Designing a minibinder against the chaperone TorD

The target is the chaperone protein TorD from Edwardsiella: MSAASPLTAQHYACLYAWLAGLFAHETDDAQLARLRSPDTQAWFALLRQLAPLRPALQCLQEALVALEARPDARLELAADFAGLFLLSQKRAALPYASCYQGETPRFRQAPCDEVQSLLQRAGMQLNADFHEPEDHLSIFLELLSHLSFASAEQPGQEDVLVPLRQRTLALLLEWLPEFNARCLRYDTFGFYAALSQLLLALVRLDANHRAA

The starting design is a 70-residue minibinder: PSDAERASDAAYVAMLRGMPDAAIRMLRWKLKLVLEKGSEEDRERFRASLERIAAEVPGNEDLLEILRRV

Here is the predicted structure of the unmutated complex.
């Protein structure tokens, strides 16, 4: 009973959708209250039983405790979100694959074009309210969420869905470690740095469940 | 319900409690899949599952909206 169980496809789908929302928009008061809720805290406790996720979840819990002690937590998170993810400045961790293409590009074509191809092949359409470029981190996470759910719920589609999911994981991993490193370096508050650590650990755990 | 159906229901109840917005998005995707590609038997099983889940997570308006559409 105490042995950690592997995450199911439904767990991955839900976790990726949850993280996609947190990186897509500022955390509002309702979301902050939900992060502190007993039900979400029980989820964090279950996830901490998975050794690869435990360090990131400990950091996240520490950040949430620190936020609880601050009378202006939401305003501080909003400023932190803008500085890290919205404003083009040298102390940013802009959440776009195109920002992390070094001297030897890993994408076979422009990152937005690669992601558009993945969306099309996955049969996905972006939410009309989403106004970011297609290579935004949240789009990779929405893809992983959709593909994780679809691969579990559509038997007979694995020959199409599994390779698309594996490609999405591989493309994300080409730049996510550097994104995480910038979050750790520049987010002195620590909430988004902890979320980025959790995401990287989750993606690595996911990629390691199936050897490519 | 089968053992597999009970385990699936329990997972959704836990996710609805812990991460409700993400869980509702998963259930909306399942609704779309069932409506577009499901047999009448698939729809009936999904409706029964949602009724069991809704009994465990009362007052979730998004969940009730999904149930009305099955």
């Amino acid at each position: 009973m105490s042995a950690a169980s592997p995450l199911t496809a439904q767990h991955y789908a839900c976790l990726y959708a949850w993280l996609a929302g947190l990186f897509a928009h500022e955390t509002d008061d309702a979301q902050l209250a939900r992060l502190r809720s007993p039900d979400t805290q029980a989820w964090f406790a279950l996830l901490r039983q998975l050794a690869p996720l435990r360090p990131a979840l400990q950091c996240l819990q520490e950040a949430l405790v620190a936020l609880e002690a601050r009378p202006d937590a939401r305003l501080e998170l909003a400023a932190d979100f803008a500085g890290l993810f919205l404003l083009s400045q040298k102390r940013a961790a802009l959440p776009y694959a195109s920002c992390y293409q070094g001297e030897t590009p890993r994408f076979r074509q422009a990152p937005c074009d690669e992601v558009q191809s993945l969306l099309q092949r996955a049969g996905m359409q972006l939410n009309a309210d989403f106004h970011e470029p297609e290579d935004h981190l949240s789009i990779f996470l929405e893809l992983l969420s959709h593909l994780s759910f679809a691969s579990a719920e559509q038997p007979g589609q694995e020959d199409v869905l599994v390779p698309l999911r594996q490609r999405t994981l591989a493309l994300l991993l080409e730049w996510l470690p550097e994104f995480n490193a910038r979050c750790l370096r520049y987010d002195t508050f620590g909430f988004y740095a902890a979320l980025s650590q959790l995401l990287l650990a989750l993606v690595r755990l996911d990629a390691n469940h199936r050897a490519a | 319900p089968s053992d597999a159906e009970r385990a699936s229901d329990a997972a959704y109840v836990a996710m609805l409690r812990g991460m409700p917005d993400a869980a509702i998005r998963m259930l909306r995707w399942k609704l779309k899949l069932v409506l577009e590609k499901g047999s009448e038997e698939d729809r009936e099983r999904f409706r029964a599952s949602l009724e069991r889940i809704a009994a465990e997570v009362p007052g979730n308006e998004d969940l009730l909206e999904i149930l009305r559409r099955v």

The site is largely helical. TorD offers a hydrophobic patch formed by A13, C14, L15, A17, W18 and W43, flanked by Q10, R34, D39 and T40, and a second stretch from E142 to Q154 that includes F149. The binder meets these with its first two helices and the loop between them. Nothing here is measured: both structures and outcomes come from a prediction model.

The first mutant combines M19→N and W29→F and is strongly disfavored by the calculation. In the starting design, loop residue M19 lies against TorD's C14, L15, W18 and W43, while W29 on helix 2 covers TorD's S145, H146 and F149. The mutant cannot be placed reliably. Asparagine is polar and phenylalanine is smaller than tryptophan, so either swap could be responsible.

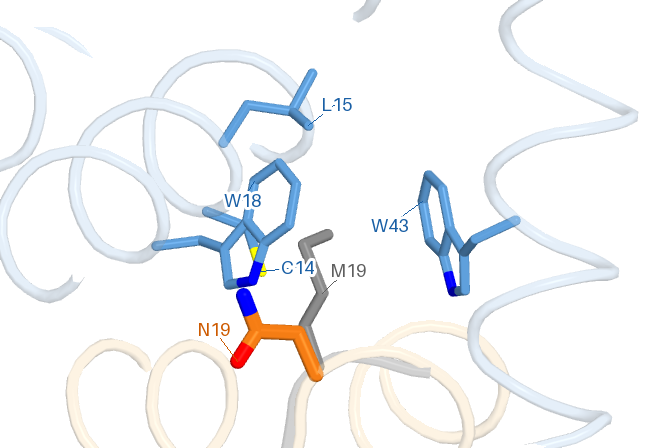
M19→N laid onto the earlier pose near TorD's C14, L15, W18 and W43, with the old side chain gray, the new one orange and the target's residues blue. Throughout, dashed lines are the polar contacts of just the one model drawn; a bond that most other predictions lack is treated as absent in the text.

E51→R is predicted to be tolerated, with essentially no change. Neither side chain at this helix 3 position keeps in contact with TorD, which probably explains why reversing the charge matters so little. The starting design stays.

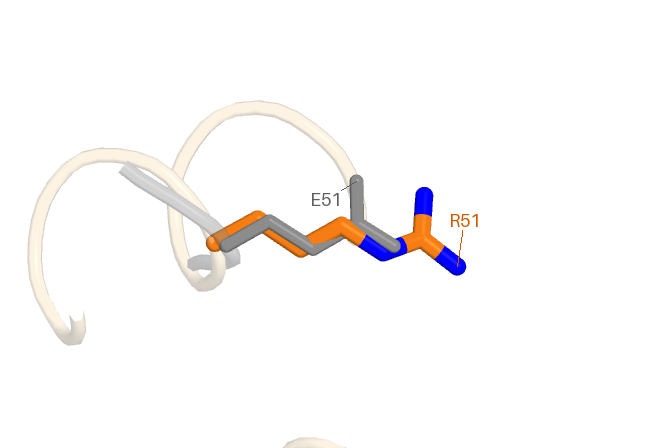
E51→R, with no TorD residue near enough to be drawn.

P20→D is predicted to impair binding. P20 begins helix 2 and rests against TorD's R34. Aspartate might seem a natural partner for arginine, but the model finds no dependable arrangement for this mutant. The rigid proline may help shape the turn out of the loop.

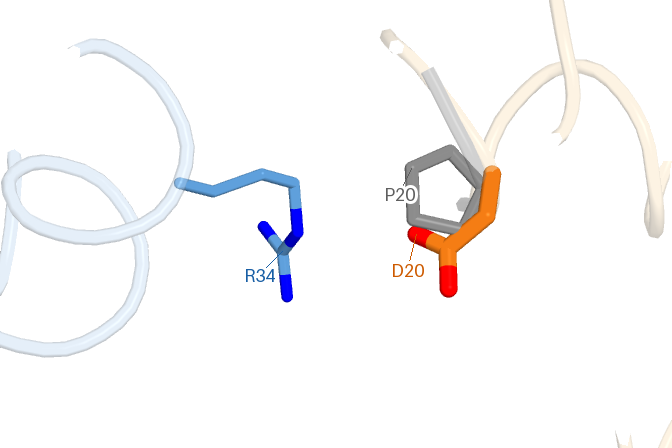
P20→D beside TorD's R34.

Together, G18→H and L33→H are predicted to be very damaging. G18, at the end of helix 1, hydrogen bonds through its backbone to TorD's T40, and L33 on helix 2 leans on TorD's Q154. No trustworthy complex emerges. Histidine could crowd the first site or replace the nonpolar leucine poorly at the second, and the two effects cannot be separated.

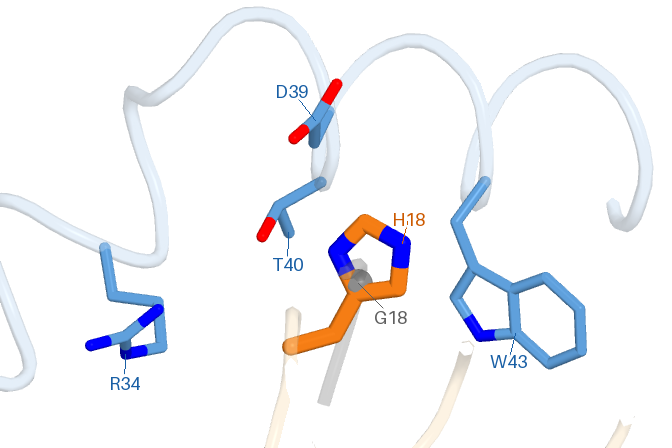
G18→H with TorD's R34, D39, T40 and W43.

The calculation strongly disfavors A22→L. The methyl group of A22, on helix 2, fits against TorD's C14, A17 and W18, and with leucine the binder's placement becomes uncertain. The likely reason is that this hollow has no room for a larger group, however hydrophobic.

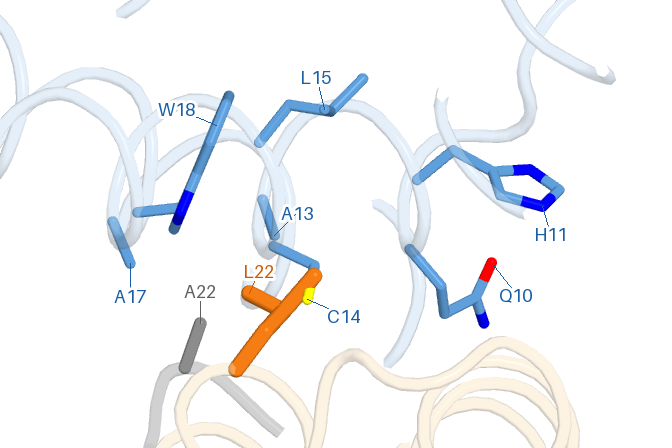
A22→L laid onto the earlier pose among TorD's Q10, H11, A13, C14, L15, A17 and W18.

A23→G is predicted to improve binding greatly. A23, also on helix 2, only grazes TorD's C14, and glycine makes no lasting contact, so the contacts do not explain the gain. Glycine usually destabilizes a helix, but removing the methyl may let this one settle more comfortably. This mutant becomes the best design so far, and G23 is carried forward.

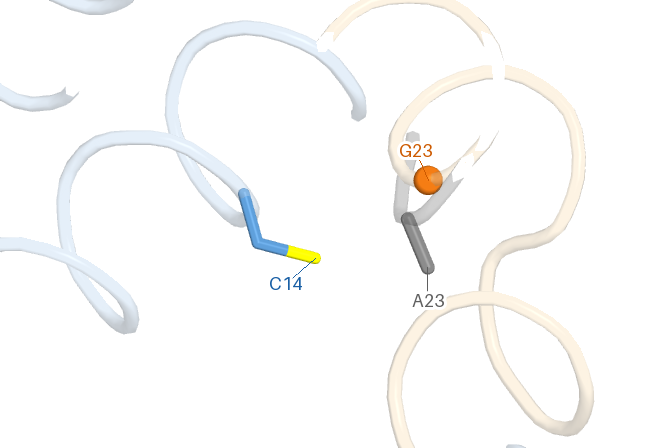
A23→G near TorD's C14.

The pair K30→D and K32→D is predicted to impair binding severely. On helix 2, K30 lies along TorD's F149 and E153 and forms a salt bridge with the latter, whereas K32 has no stable partner on the target. The mutant yields no reliable complex. Repulsion between D30 and TorD's E153 is a plausible cause, though D32 may contribute.

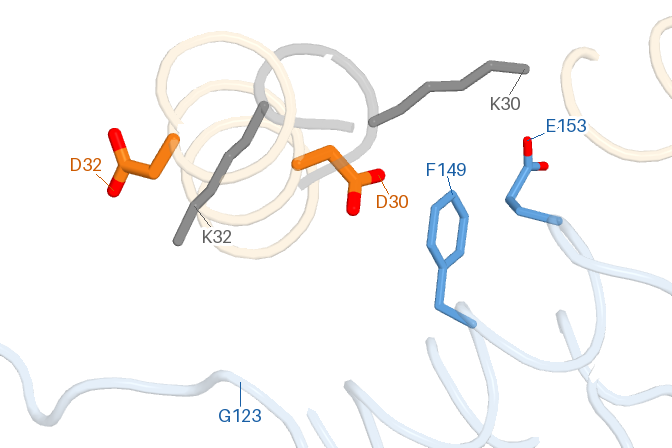
K30→D and K32→D with TorD's G123, F149 and E153.

A22→F with M26→I is heavily disfavored by the calculation. A22 occupies the hollow by TorD's C14, A17 and W18, and M26, one turn along, reaches TorD's A13 and F149. Again the position of the binder is unresolved. Crowding by phenylalanine would agree with the leucine result, but the shorter, branched isoleucine may also fit badly.

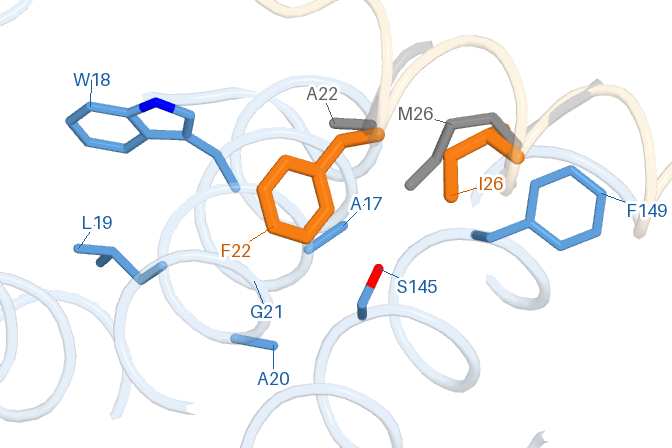
A22→F and M26→I laid onto the earlier pose near TorD's A17, W18, L19, A20, G21, S145 and F149.

A11→V together with E51→R is predicted to be advantageous. On helix 1, A11 merely brushes TorD's Q10, while the larger valine packs against both Q10 and H11. The binder's S8 also gains hydrogen bonds to Q10, and its A14 now packs against TorD's W43. R51 remains clear of the target and was neutral earlier, so valine is the likelier cause, although it is not tested alone. Both swaps join G23 in the best design so far.

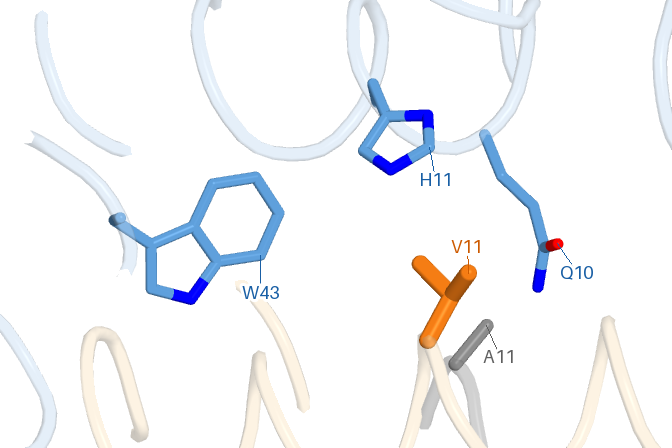
A11→V with TorD's Q10, H11 and W43.

W29→F on its own is predicted to be highly damaging. Phenylalanine keeps TorD's H146 and F149 but exchanges S145 for A150. The binder's Y12 and R25 pick up contacts, while its S8 loses a backbone hydrogen bond to TorD's Q10. The broad indole ring appears to seat the binder in a way the smaller ring cannot. Tryptophan is retained.

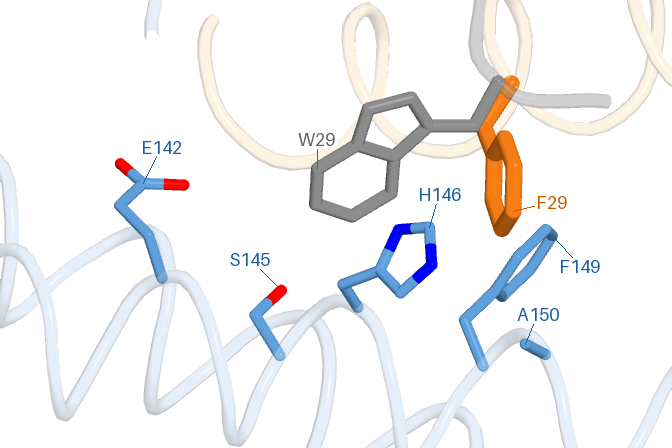
W29→F with TorD's E142, S145, H146, F149 and A150.

P20→D, now in the best design so far, is strongly disfavored by the calculation. Here the aspartate does form a salt bridge with TorD's R34, along with a hydrogen bond to Q31 and contact with W18. However, the binder's neighboring M19 loses TorD's L15. Both aspartate mutants are consistent with proline supporting the loop's shape, and they show that a new salt bridge need not make a better design.

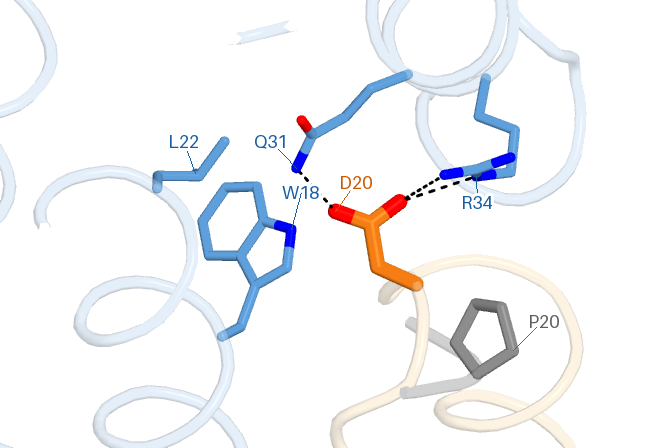
P20→D with TorD's W18, L22, Q31 and R34.

R17→K is predicted to leave binding about the same. In the best design so far, R17 on helix 1 both packs against TorD's D39 and forms a salt bridge with it. Lysine keeps the packing and the positive charge without the bridge, suggesting that this exact pairing is dispensable. The swap is not carried forward.

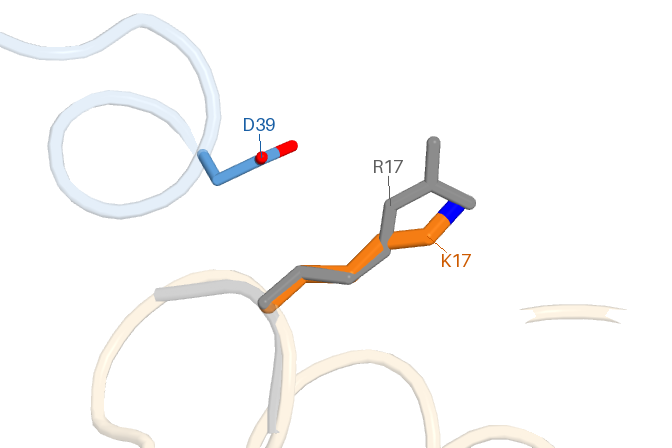
R17→K beside TorD's D39.

Combining G18→I and M19→P is predicted to do great damage. Where G18 had its backbone bond to TorD's T40, isoleucine touches W18, D39, T40 and W43 and makes a backbone bond to R34. Proline, however, keeps only TorD's W18 of methionine's four partners. Despite added contacts at the binder's Y12 and W29, its S8 and A14 lose their hydrogen bonds to TorD's Q10 and W43. Added bulk, a vacated hydrophobic patch and a stiffer loop could each contribute.

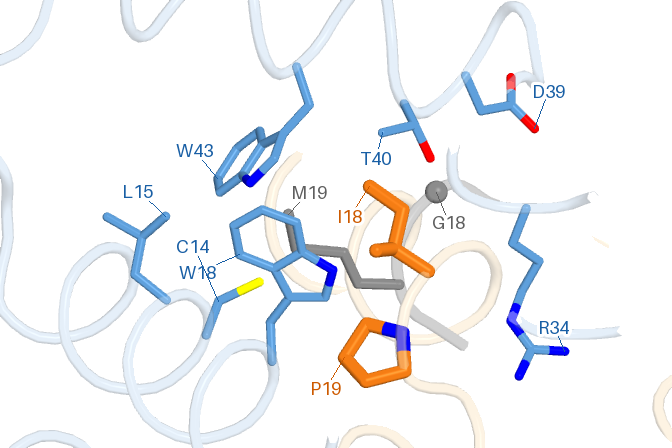
G18→I and M19→P with TorD's C14, L15, W18, R34, D39, T40 and W43.

R17→G is predicted to impair binding sharply. The packing and salt bridge with TorD's D39 give way to faint contact with D39 and T40, and the binder's M15 loses TorD's W43. Since lysine is tolerated, the position seems to need a long, positive side chain, though glycine may also loosen helix 1.

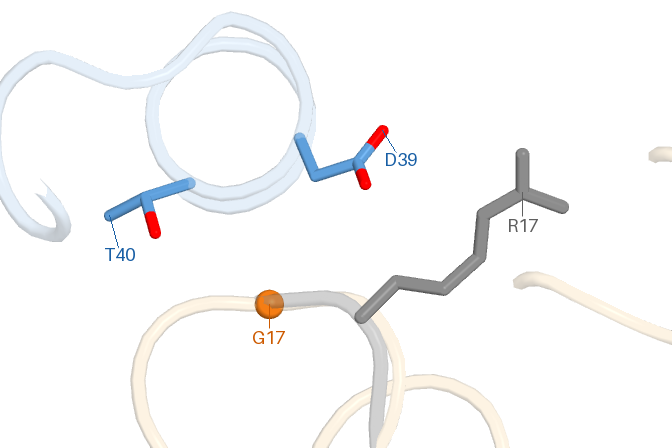
R17→G near TorD's D39 and T40.

The calculation weighs heavily against A14→V. On helix 1, A14 packs against TorD's W43 and hydrogen bonds to it through the backbone. Valine keeps the packing but loses the bond. The binder's M15 trades TorD's Q10 for H11, its M26 loses F149, and its R25 gains contacts with TorD's A17. The branched side chain probably nudges the binder out of position.

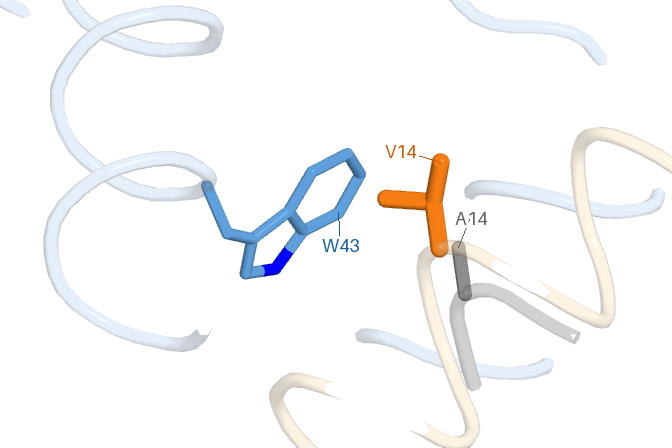
A14→V beside TorD's W43.

The best design overall carries A11→V, A23→G and E51→R. Its modelled interface is confident, and it is strongly favored over the start: PSDAERASDAVYVAMLRGMPDAGIRMLRWKLKLVLEKGSEEDRERFRASLRRIAAEVPGNEDLLEILRRV

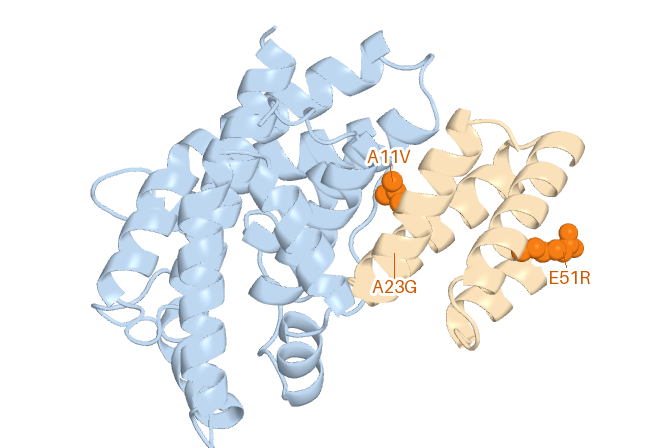
The final complex, with TorD pale blue, the binder pale orange and the side chains that differ from the start as orange spheres.

Against TorD, the predictions favor a hydrophobic center with small residues around it. The binder's M15, M19 and M26 cover the nonpolar surface, although none is tested alone, and W29 supplies a large ring against TorD's S145, H146 and F149. Binder positions 14 and 22 do best as alanine, 23 as glycine and 20 as proline, and every mutant that replaces G18 fares poorly, always alongside another swap. Valine appears to suit position 11, beside TorD's Q10 and H11.

At the edges, the predictions favor arginine or lysine at binder position 17, facing TorD's D39, and the best design keeps R25 and K30 opposite TorD's E142 and E153. They argue against enlarging the close-fitting alanines, shrinking W29, stripping the side chain from position 17, or placing aspartate at 20 or at 30 and 32 together.